# Nanobody variants against a DUF2203 domain-containing protein

The target was a DUF2203 domain-containing protein from Aquificota.

Target sequence: MKYFSLHEANSILPQIKLLVDEIKDKRDKLYNVIESYEEEIENQNDELEIMYLKTEITMMNDEINELIDIIESFGAYVKGLDPFLVDFPSEYNGEQIYLCWQEGEEQIEYWHKASEGFAGRKHISLLSEQTGKDKNRLTP

Starting nanobody, numbered sequentially along the chain: QLQLVESGGGLVQAGGSMRLSCAASRNINLMYLGWHRQAPGKQRELVAKIGSSLAEYADSVKGRFTISRDNTKNTVYLQMNSLKVEDTAVYYCAAIDLITGVEYWGQGTQVTVSS

Predicted complex (target, then binder):
């Protein structure tokens, strides 16, 4: 597992955002296909159209999953897709934490413990460039 | 609608091993998956959870239990090793659809660990 400093995570965040934007486009199209499928089922209409829509949903799910795999190849982890939640493994005072980015945030502003997840998010004011720094500094 | 069906539970001696399976009725690729358990007289608690690749565990089961998923079979597994009497519970499979946010639960399977 790769551990990120705040600086490292923010440095790759632009690449993560580009992949997230691509997934968002597919997600929005997937919502439309799902809506069409539900309407077709409700009206009990064309069985061939229902089968076609199921196939499209499966293909779009696979495409989104491939993009998630690319995001995770950087060492980050996708925790949600609406809104997007991306966790970056990190360390604070010898304990594993996650730096946590949510869709719409300009940069990484929050973190949480692995046991707490998104609900336990705390502001990064304690974590700017301090990961490992205070332990490694010798100041008079 | 997603249906989740657990199997593989039963009686096992302490120190033994058991593997639970959870079969999903459709594709699980974009789902966040987990196992919970509820012992008699206790609240339901998280045991393990897994996203696309990252697995996370309750402290009480770390190093003994392994969650895994096989998206081609639409199945989630819980490998339980070094079982203890306190692992006795009904085990539930759970899923969250990452697109819709809808949460799904199985009916549960009983695991009984005897001394």
């Amino acid at each position: 597992m790769k551990y990120f400093s705040l600086h490292e995570a923010n440095s790759i965040l632009p690449q993560i955002k580009l992949l997230v934007d691509e997934i968002k486009d597919k997600r929005d199209k997937l919502y439309n296909v799902i809506e069409s499928y539900e309407e077709e089922i409700e009206n009990q209409n064309d069985e061939l159209e229902i089968m076609y829509l199921k196939t499209e949903i499966t293909m779009m799910n696979d495409e989104i999953n491939e993009l998630i795999d690319i995001i995770e190849s950087f060492g980050a982890y996708v925790k949600g897709l609406d809104p997007f939640l991306v966790d970056f493994p990190s360390e604070y005072n010898g304990e594993q934490i996650y730096l946590c980015w949510q869709e719409g945030e300009e940069q990484i502003e929050y973190w949480h413990k692995a046991s707490e997840g998104f609900a336990g998010r705390k502001h990064i004011s304690l974590l700017s460039e301090q990961t490992g720094k205070d332990k490694n500094r010798l100041t008079p | 609608q997603l249906q989740l069906v657990e199997s593989g539970g039963g009686l096992v001696q302490a120190g033994g091993s058991m593997r639970l399976s959870c079969a999903a009725s459709r594709n699980i690729n974009l789902m966040y998956l987990g196992w919970h358990r509820q012992a008699p007289g206790k609240q339901r608690e998280l045991v393990a959870k897994i996203g696309s690749s990252l697995a996370e565990y309750a402290d009480s089961v770390k190093g003994r239990f392994t969650i895994s998923r096989d998206n081609t079979k639409n199945t989630v597994y819980l490998q339980m090793n070094s079982l203890k009497v306190e692992d006795t519970a009904v085990y539930y499979c759970a899923a969250i659809d990452l697109i819709t946010g809808v949460e799904y639960w199985g009916q549960g399977t009983q695991v009984t660990v005897s001394s």

All structures and binding outcomes were computational predictions, and none was measured experimentally.

## 1. L30N

The first candidate replaced Leu30 in the nanobody's CDR1 with asparagine. The starting design could not be placed reliably on the target, so the leucine had no assignable contacts. The mutation was predicted to weaken binding and was discarded. The candidate's placement was also uncertain, leaving no structural explanation.

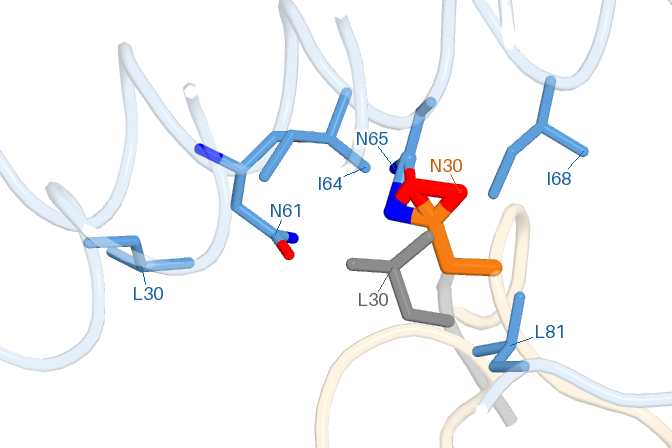
L30N near target Asn61, Ile64 and Leu81, with the old side chain gray, the new one orange and target residues blue. These views use one predicted model apiece and draw its polar contacts as dashes; the text counts only contacts that most of the models share.

## 2. S52N

Ser52 in CDR2, likewise without assignable contacts, became asparagine. This candidate was predicted to bind far more tightly and became the parent. In the now well-defined complex, Asn52 lay against target Asn65 and Asp69, hydrogen-bonded to Asp69 and made a backbone hydrogen bond to Glu72. The amide, reaching farther than serine's hydroxyl, probably helped anchor CDR2 on this polar helix face.

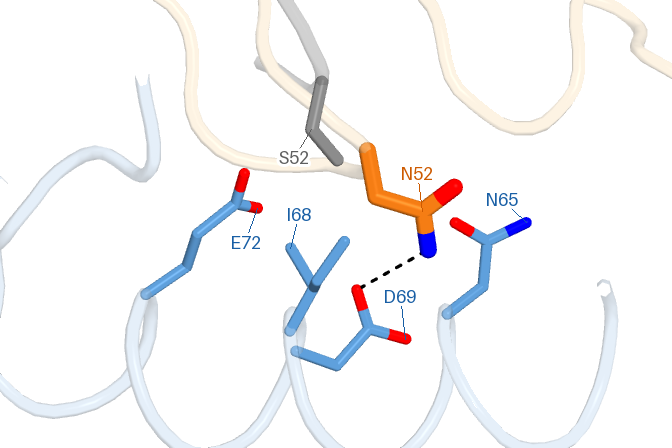
S52N beside target Asn65, Ile68, Asp69 and Glu72.

## 3. I99L

Ile99 in CDR3, which rested against target Arg27, Tyr31 and Leu81, was exchanged for leucine. The mutation was predicted to improve binding and was carried forward. Leu99 kept the same partners, and moving the branch point away from the backbone may have improved its fit.

Elsewhere, nanobody Asn52 gained a hydrogen bond to the backbone of target Asn65, and Glu56 a salt bridge with target Lys79. Hydrogen bonds from Ser53 to target Asp69 and from Glu56 to target Gln96 were lost, so the effect may not have been purely local.

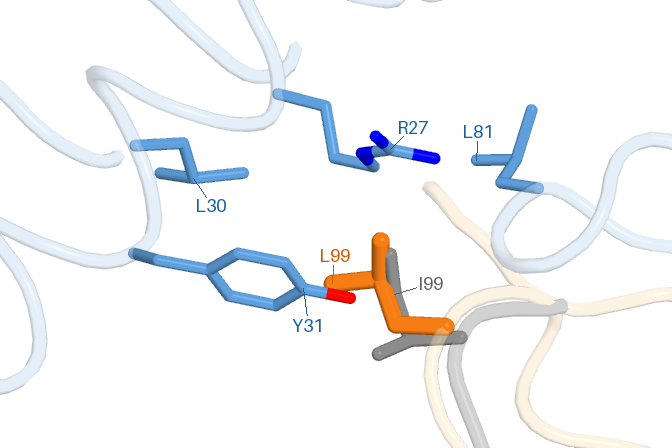
I99L among target Arg27, Leu30, Tyr31 and Leu81.

## 4. L30F

Nanobody Leu30, now in contact with target Asn61, Ile64 and Leu81, was changed to phenylalanine. This was predicted to impair binding, and the parent was retained. The ring kept those partners and also reached Asn65 and Ile68. Nanobody Asn29 gained a hydrogen bond to target Asn65, while Asn52 stopped packing against it. The broader footprint brought no benefit, perhaps because a rigid ring fitted the helix less well than leucine.

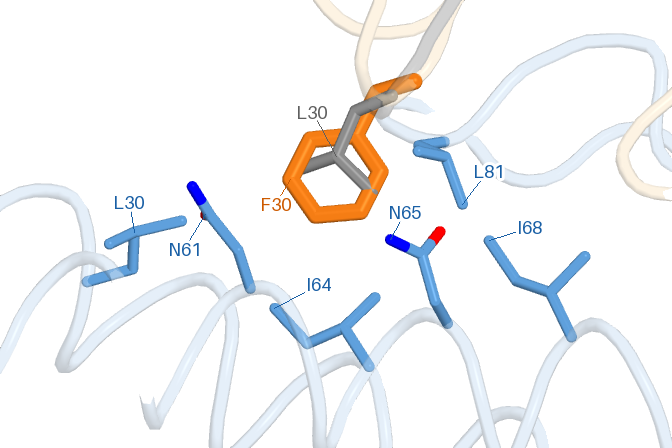
L30F beside target Asn61, Ile64, Asn65, Ile68 and Leu81.

## 5. L54M

Methionine replaced CDR2 Leu54, which lay against target Glu72, Gly75 and Tyr77 and made a backbone hydrogen bond to Glu72. The candidate was predicted to bind far more weakly and was dropped. Met54 made the same contacts, so these did not explain the loss. One possibility was that the more flexible chain filled the site less snugly.

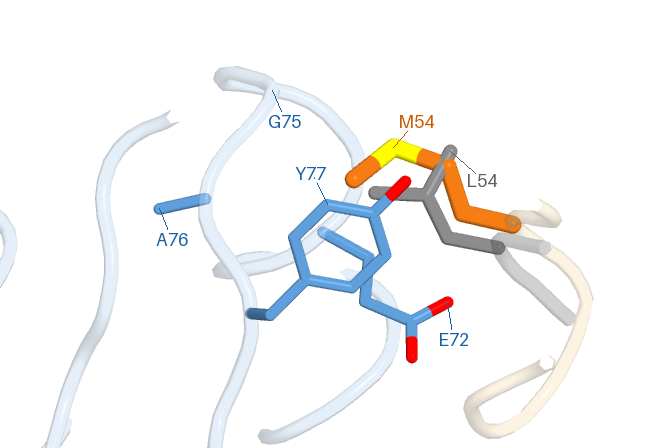
L54M against target Glu72, Gly75, Ala76 and Tyr77.

## 6. L99V

Nanobody Leu99, seated against target Arg27, Tyr31 and Leu81, was shortened to valine. The mutation was predicted to be highly damaging, and leucine stayed. Val99 retained only Tyr31. Although still hydrophobic, it was apparently too short to span the gap between the target helix and Leu81.

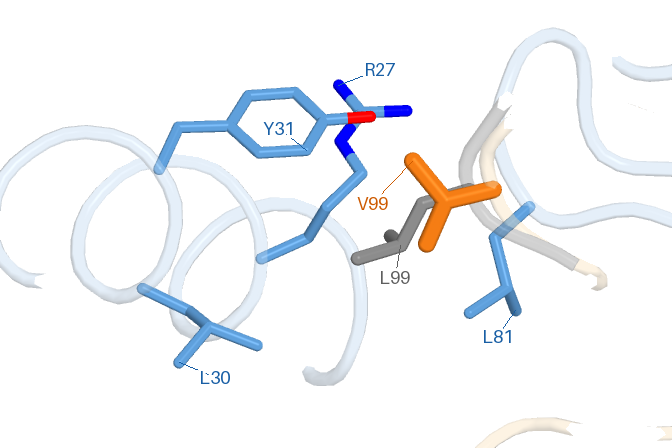
L99V with target Arg27, Leu30, Tyr31 and Leu81.

## 7. Y32E

Tyr32 in CDR1, which leaned on target Lys79, became glutamate. The mutation was predicted to be tolerated, with essentially no change, and was not adopted. Glu32 formed a salt bridge with Lys79, while nanobody Glu56 lost its own bridge to that lysine and its packing against target Tyr98. Hydrogen bonds from Ser53 to target Asp69 and from Glu56 to target Gln96 returned, and that from Asn52 to the target Asn65 backbone disappeared. One ion pair seemed simply to have replaced another.

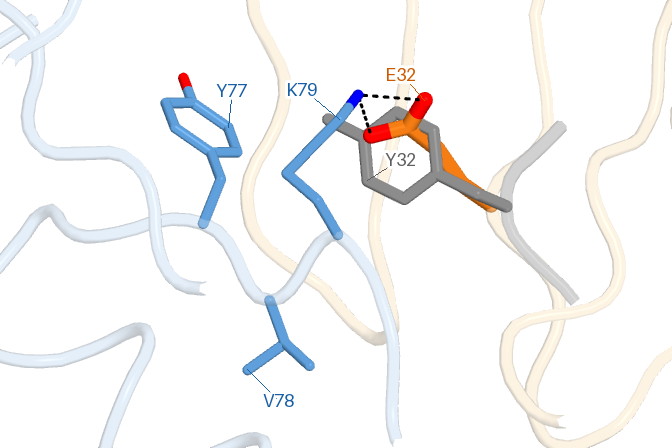
Y32E next to target Tyr77, Val78 and Lys79.

## 8. L99F

Phenylalanine was substituted for nanobody Leu99, whose partners were target Arg27, Tyr31 and Leu81. The change was predicted to weaken binding and was set aside. Phe99 kept these contacts and added the target's Leu30, while nanobody Asn52 lost its packing against target Asn65. The site appeared to reward leucine's shape more than extra hydrophobic bulk.

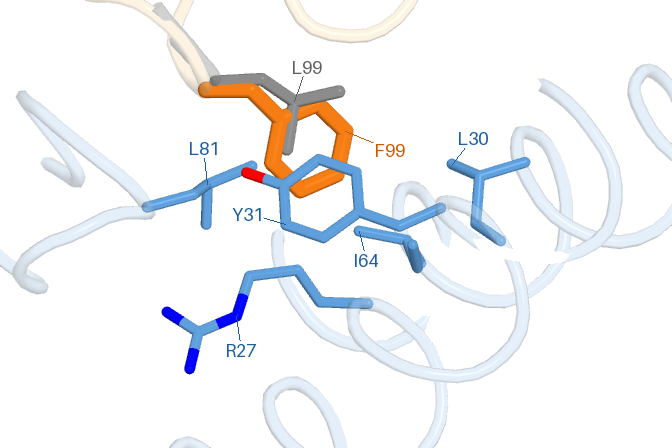
L99F among target Arg27, Leu30, Tyr31, Ile64 and Leu81.

## 9. E56R

Glu56 in CDR2 was mutated to arginine. The glutamate had touched target Met1, Tyr77 and Tyr98, with a salt bridge to Lys79 and a hydrogen bond to Tyr98. The charge reversal was predicted to impair binding severely and was rejected. No reliable complex emerged, so new contacts could not be assigned. A long cation beside Lys79 plausibly turned attraction into repulsion.

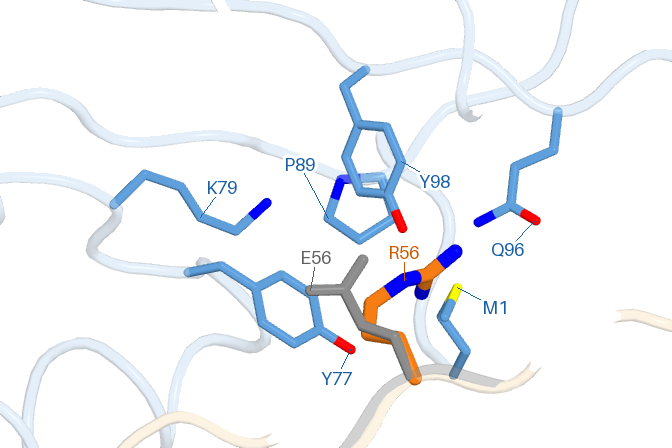
E56R superimposed on the parent's pose, near target Met1, Tyr77, Lys79 and Tyr98.

## 10. E56S

The same Glu56, with its bonds to target Lys79 and Tyr98, was replaced by serine. This candidate was predicted to bind more weakly, leaving the parent unchanged. Ser56 only grazed target Met1, Tyr77 and Tyr98. Nanobody Ser53 regained its hydrogen bond to target Asp69, which apparently could not make up for the missing charge and reach.

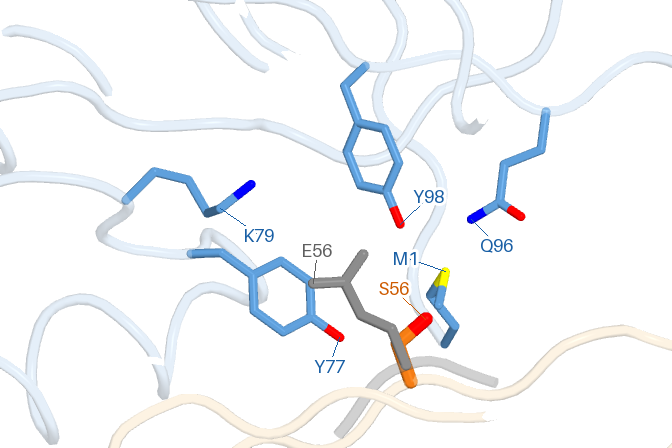
E56S near target Met1, Tyr77, Lys79, Gln96 and Tyr98.

## 11. E56Y

Tyrosine took the place of nanobody Glu56, which paired with target Lys79 amid Met1, Tyr77 and Tyr98. The mutation was predicted to be damaging and was not kept. Tyr56 lay against target Met1, Gln96 and Tyr98, without the salt bridge, the Tyr98 hydrogen bond or the Tyr77 contact. Aromatic packing seemed a poor substitute for the carboxylate's interactions.

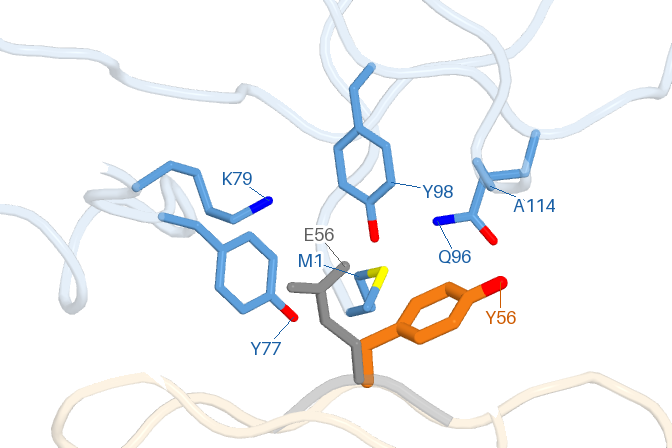
E56Y beside target Met1, Tyr77, Lys79, Gln96 and Tyr98.

## 12. L30T

Nanobody Leu30, which contacted target Asn61, Ile64 and Leu81, became threonine. This was predicted to weaken binding greatly, so leucine was retained. Thr30 touched only Leu81. The shorter, more polar side chain probably could not reach the helix carrying Asn61 and Ile64.

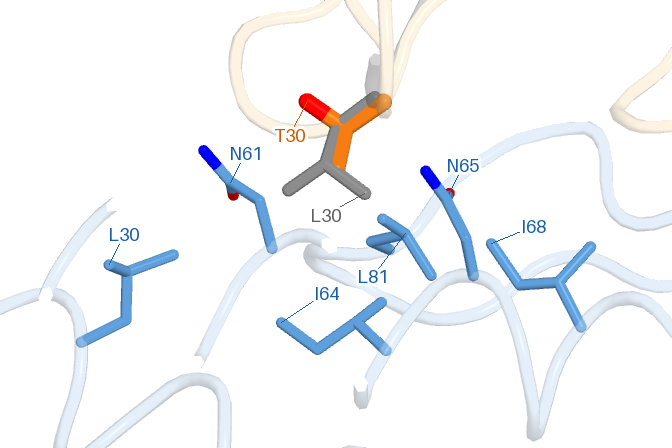
L30T facing target Asn61, Ile64 and Leu81.

## 13. L99G

Glycine replaced nanobody Leu99, removing the side chain that met target Arg27, Tyr31 and Leu81. The candidate was predicted to bind much more weakly and was discarded. Its position on the target became uncertain. Loss of a hydrophobic anchor, perhaps compounded by a looser CDR3, was the likely cause.

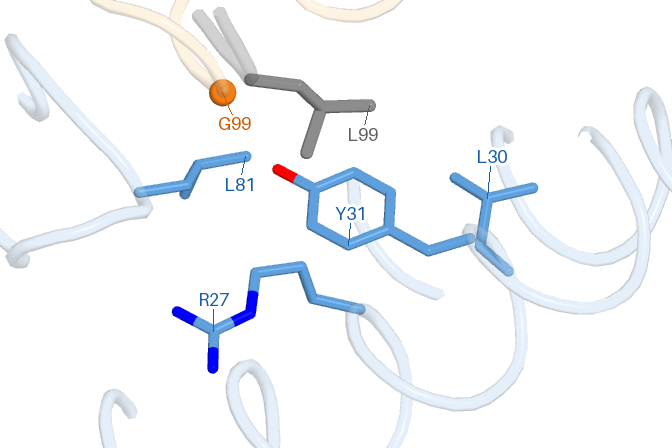
L99G near target Arg27, Leu30, Tyr31 and Leu81.

## 14. S53Q

Ser53 in CDR2, which hydrogen-bonded to target Glu72 through both side chain and backbone, was changed to glutamine. The mutation was predicted to strengthen binding and was incorporated into the parent. Gln53 kept only the backbone bond, and nanobody Asn52 no longer packed against target Asn65. The contacts therefore did not account for the gain, although the serine hydroxyl was evidently dispensable in the model.

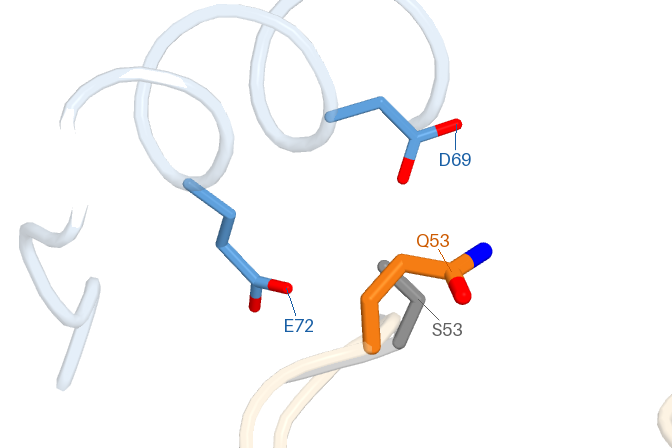
S53Q alongside target Asp69 and Glu72.

## 15. E56L

Leucine replaced nanobody Glu56, which in the new parent lay against target Tyr77 and Tyr98, paired with Lys79 and hydrogen-bonded to Tyr98. The mutation was predicted to be very damaging, and glutamate stayed. Leu56 contacted target Met1, Tyr77 and Tyr98 but made neither polar interaction. Nanobody Tyr32 gained contact with target Tyr77, and Asn29 lost a hydrogen bond to target Asp62. Again, packing alone seemed unable to replace the acidic group.

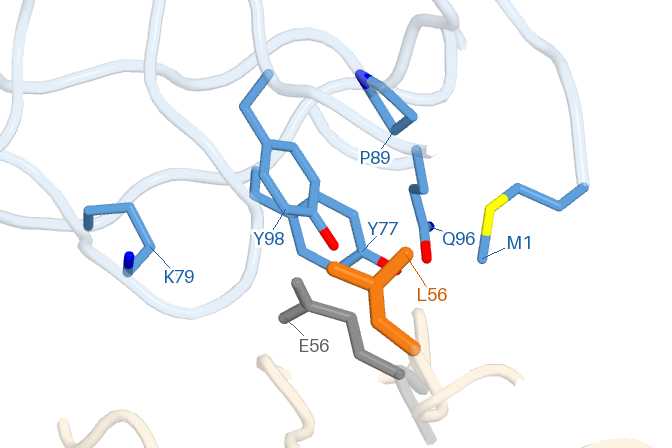
E56L among target Met1, Tyr77, Lys79 and Tyr98.

## 16. Y32T

Nanobody Tyr32, resting against target Lys79, was mutated to threonine. The change was predicted to impair binding and was not retained. Thr32 merely brushed target Val78, and nanobody Glu56 lost its salt bridge with Lys79. Y32E had also disrupted that bridge but supplied a replacement, which may explain the difference.

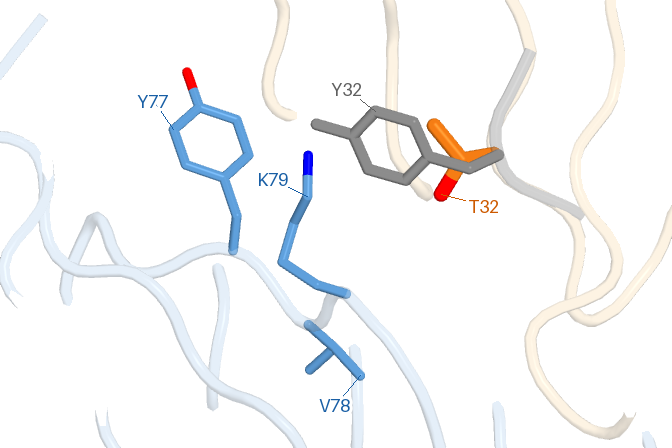
Y32T beside target Tyr77, Val78 and Lys79.

## Final design and target preferences

The best design was candidate 14, carrying S52N, S53Q and I99L. It formed a confidently modelled interface and was predicted to bind far more tightly than the starting nanobody.

Final sequence: QLQLVESGGGLVQAGGSMRLSCAASRNINLMYLGWHRQAPGKQRELVAKIGNQLAEYADSVKGRFTISRDNTKNTVYLQMNSLKVEDTAVYYCAAIDLLTGVEYWGQGTQVTVSS

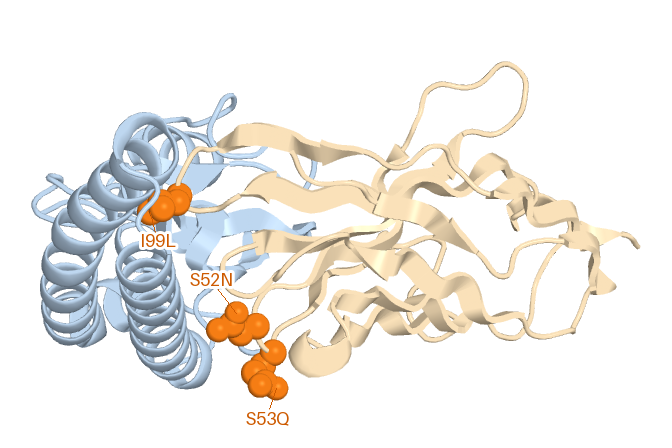
The final complex, with the target pale blue, the nanobody pale orange and the side chains changed by S52N, S53Q and I99L as orange spheres.

The predictions favored leucine at nanobody position 30 against target Asn61, Ile64 and Asn65, at 54 against Glu72, Gly75 and Tyr77, and at 99 against Arg27, Tyr31 and Leu81. Along the acidic helix face bearing target Asp69 and Glu72, they preferred asparagine at 52 and, less explicably, glutamine at 53. Around target Lys79, they favored glutamate at 56, with tyrosine or glutamate at 32. Backbone hydrogen bonds from nanobody Ala55 to target Tyr77 and from Leu98 to target Leu81 also supported the interface, although neither position was varied.

The predictions disfavored shorter or aromatic side chains at 30 and 99, methionine at 54, threonine at 32, and neutral or positive residues at 56. Overall, they rewarded well-fitted aliphatic side chains, a hydrogen-bonded CDR2 and an acidic partner for target Lys79 over added bulk.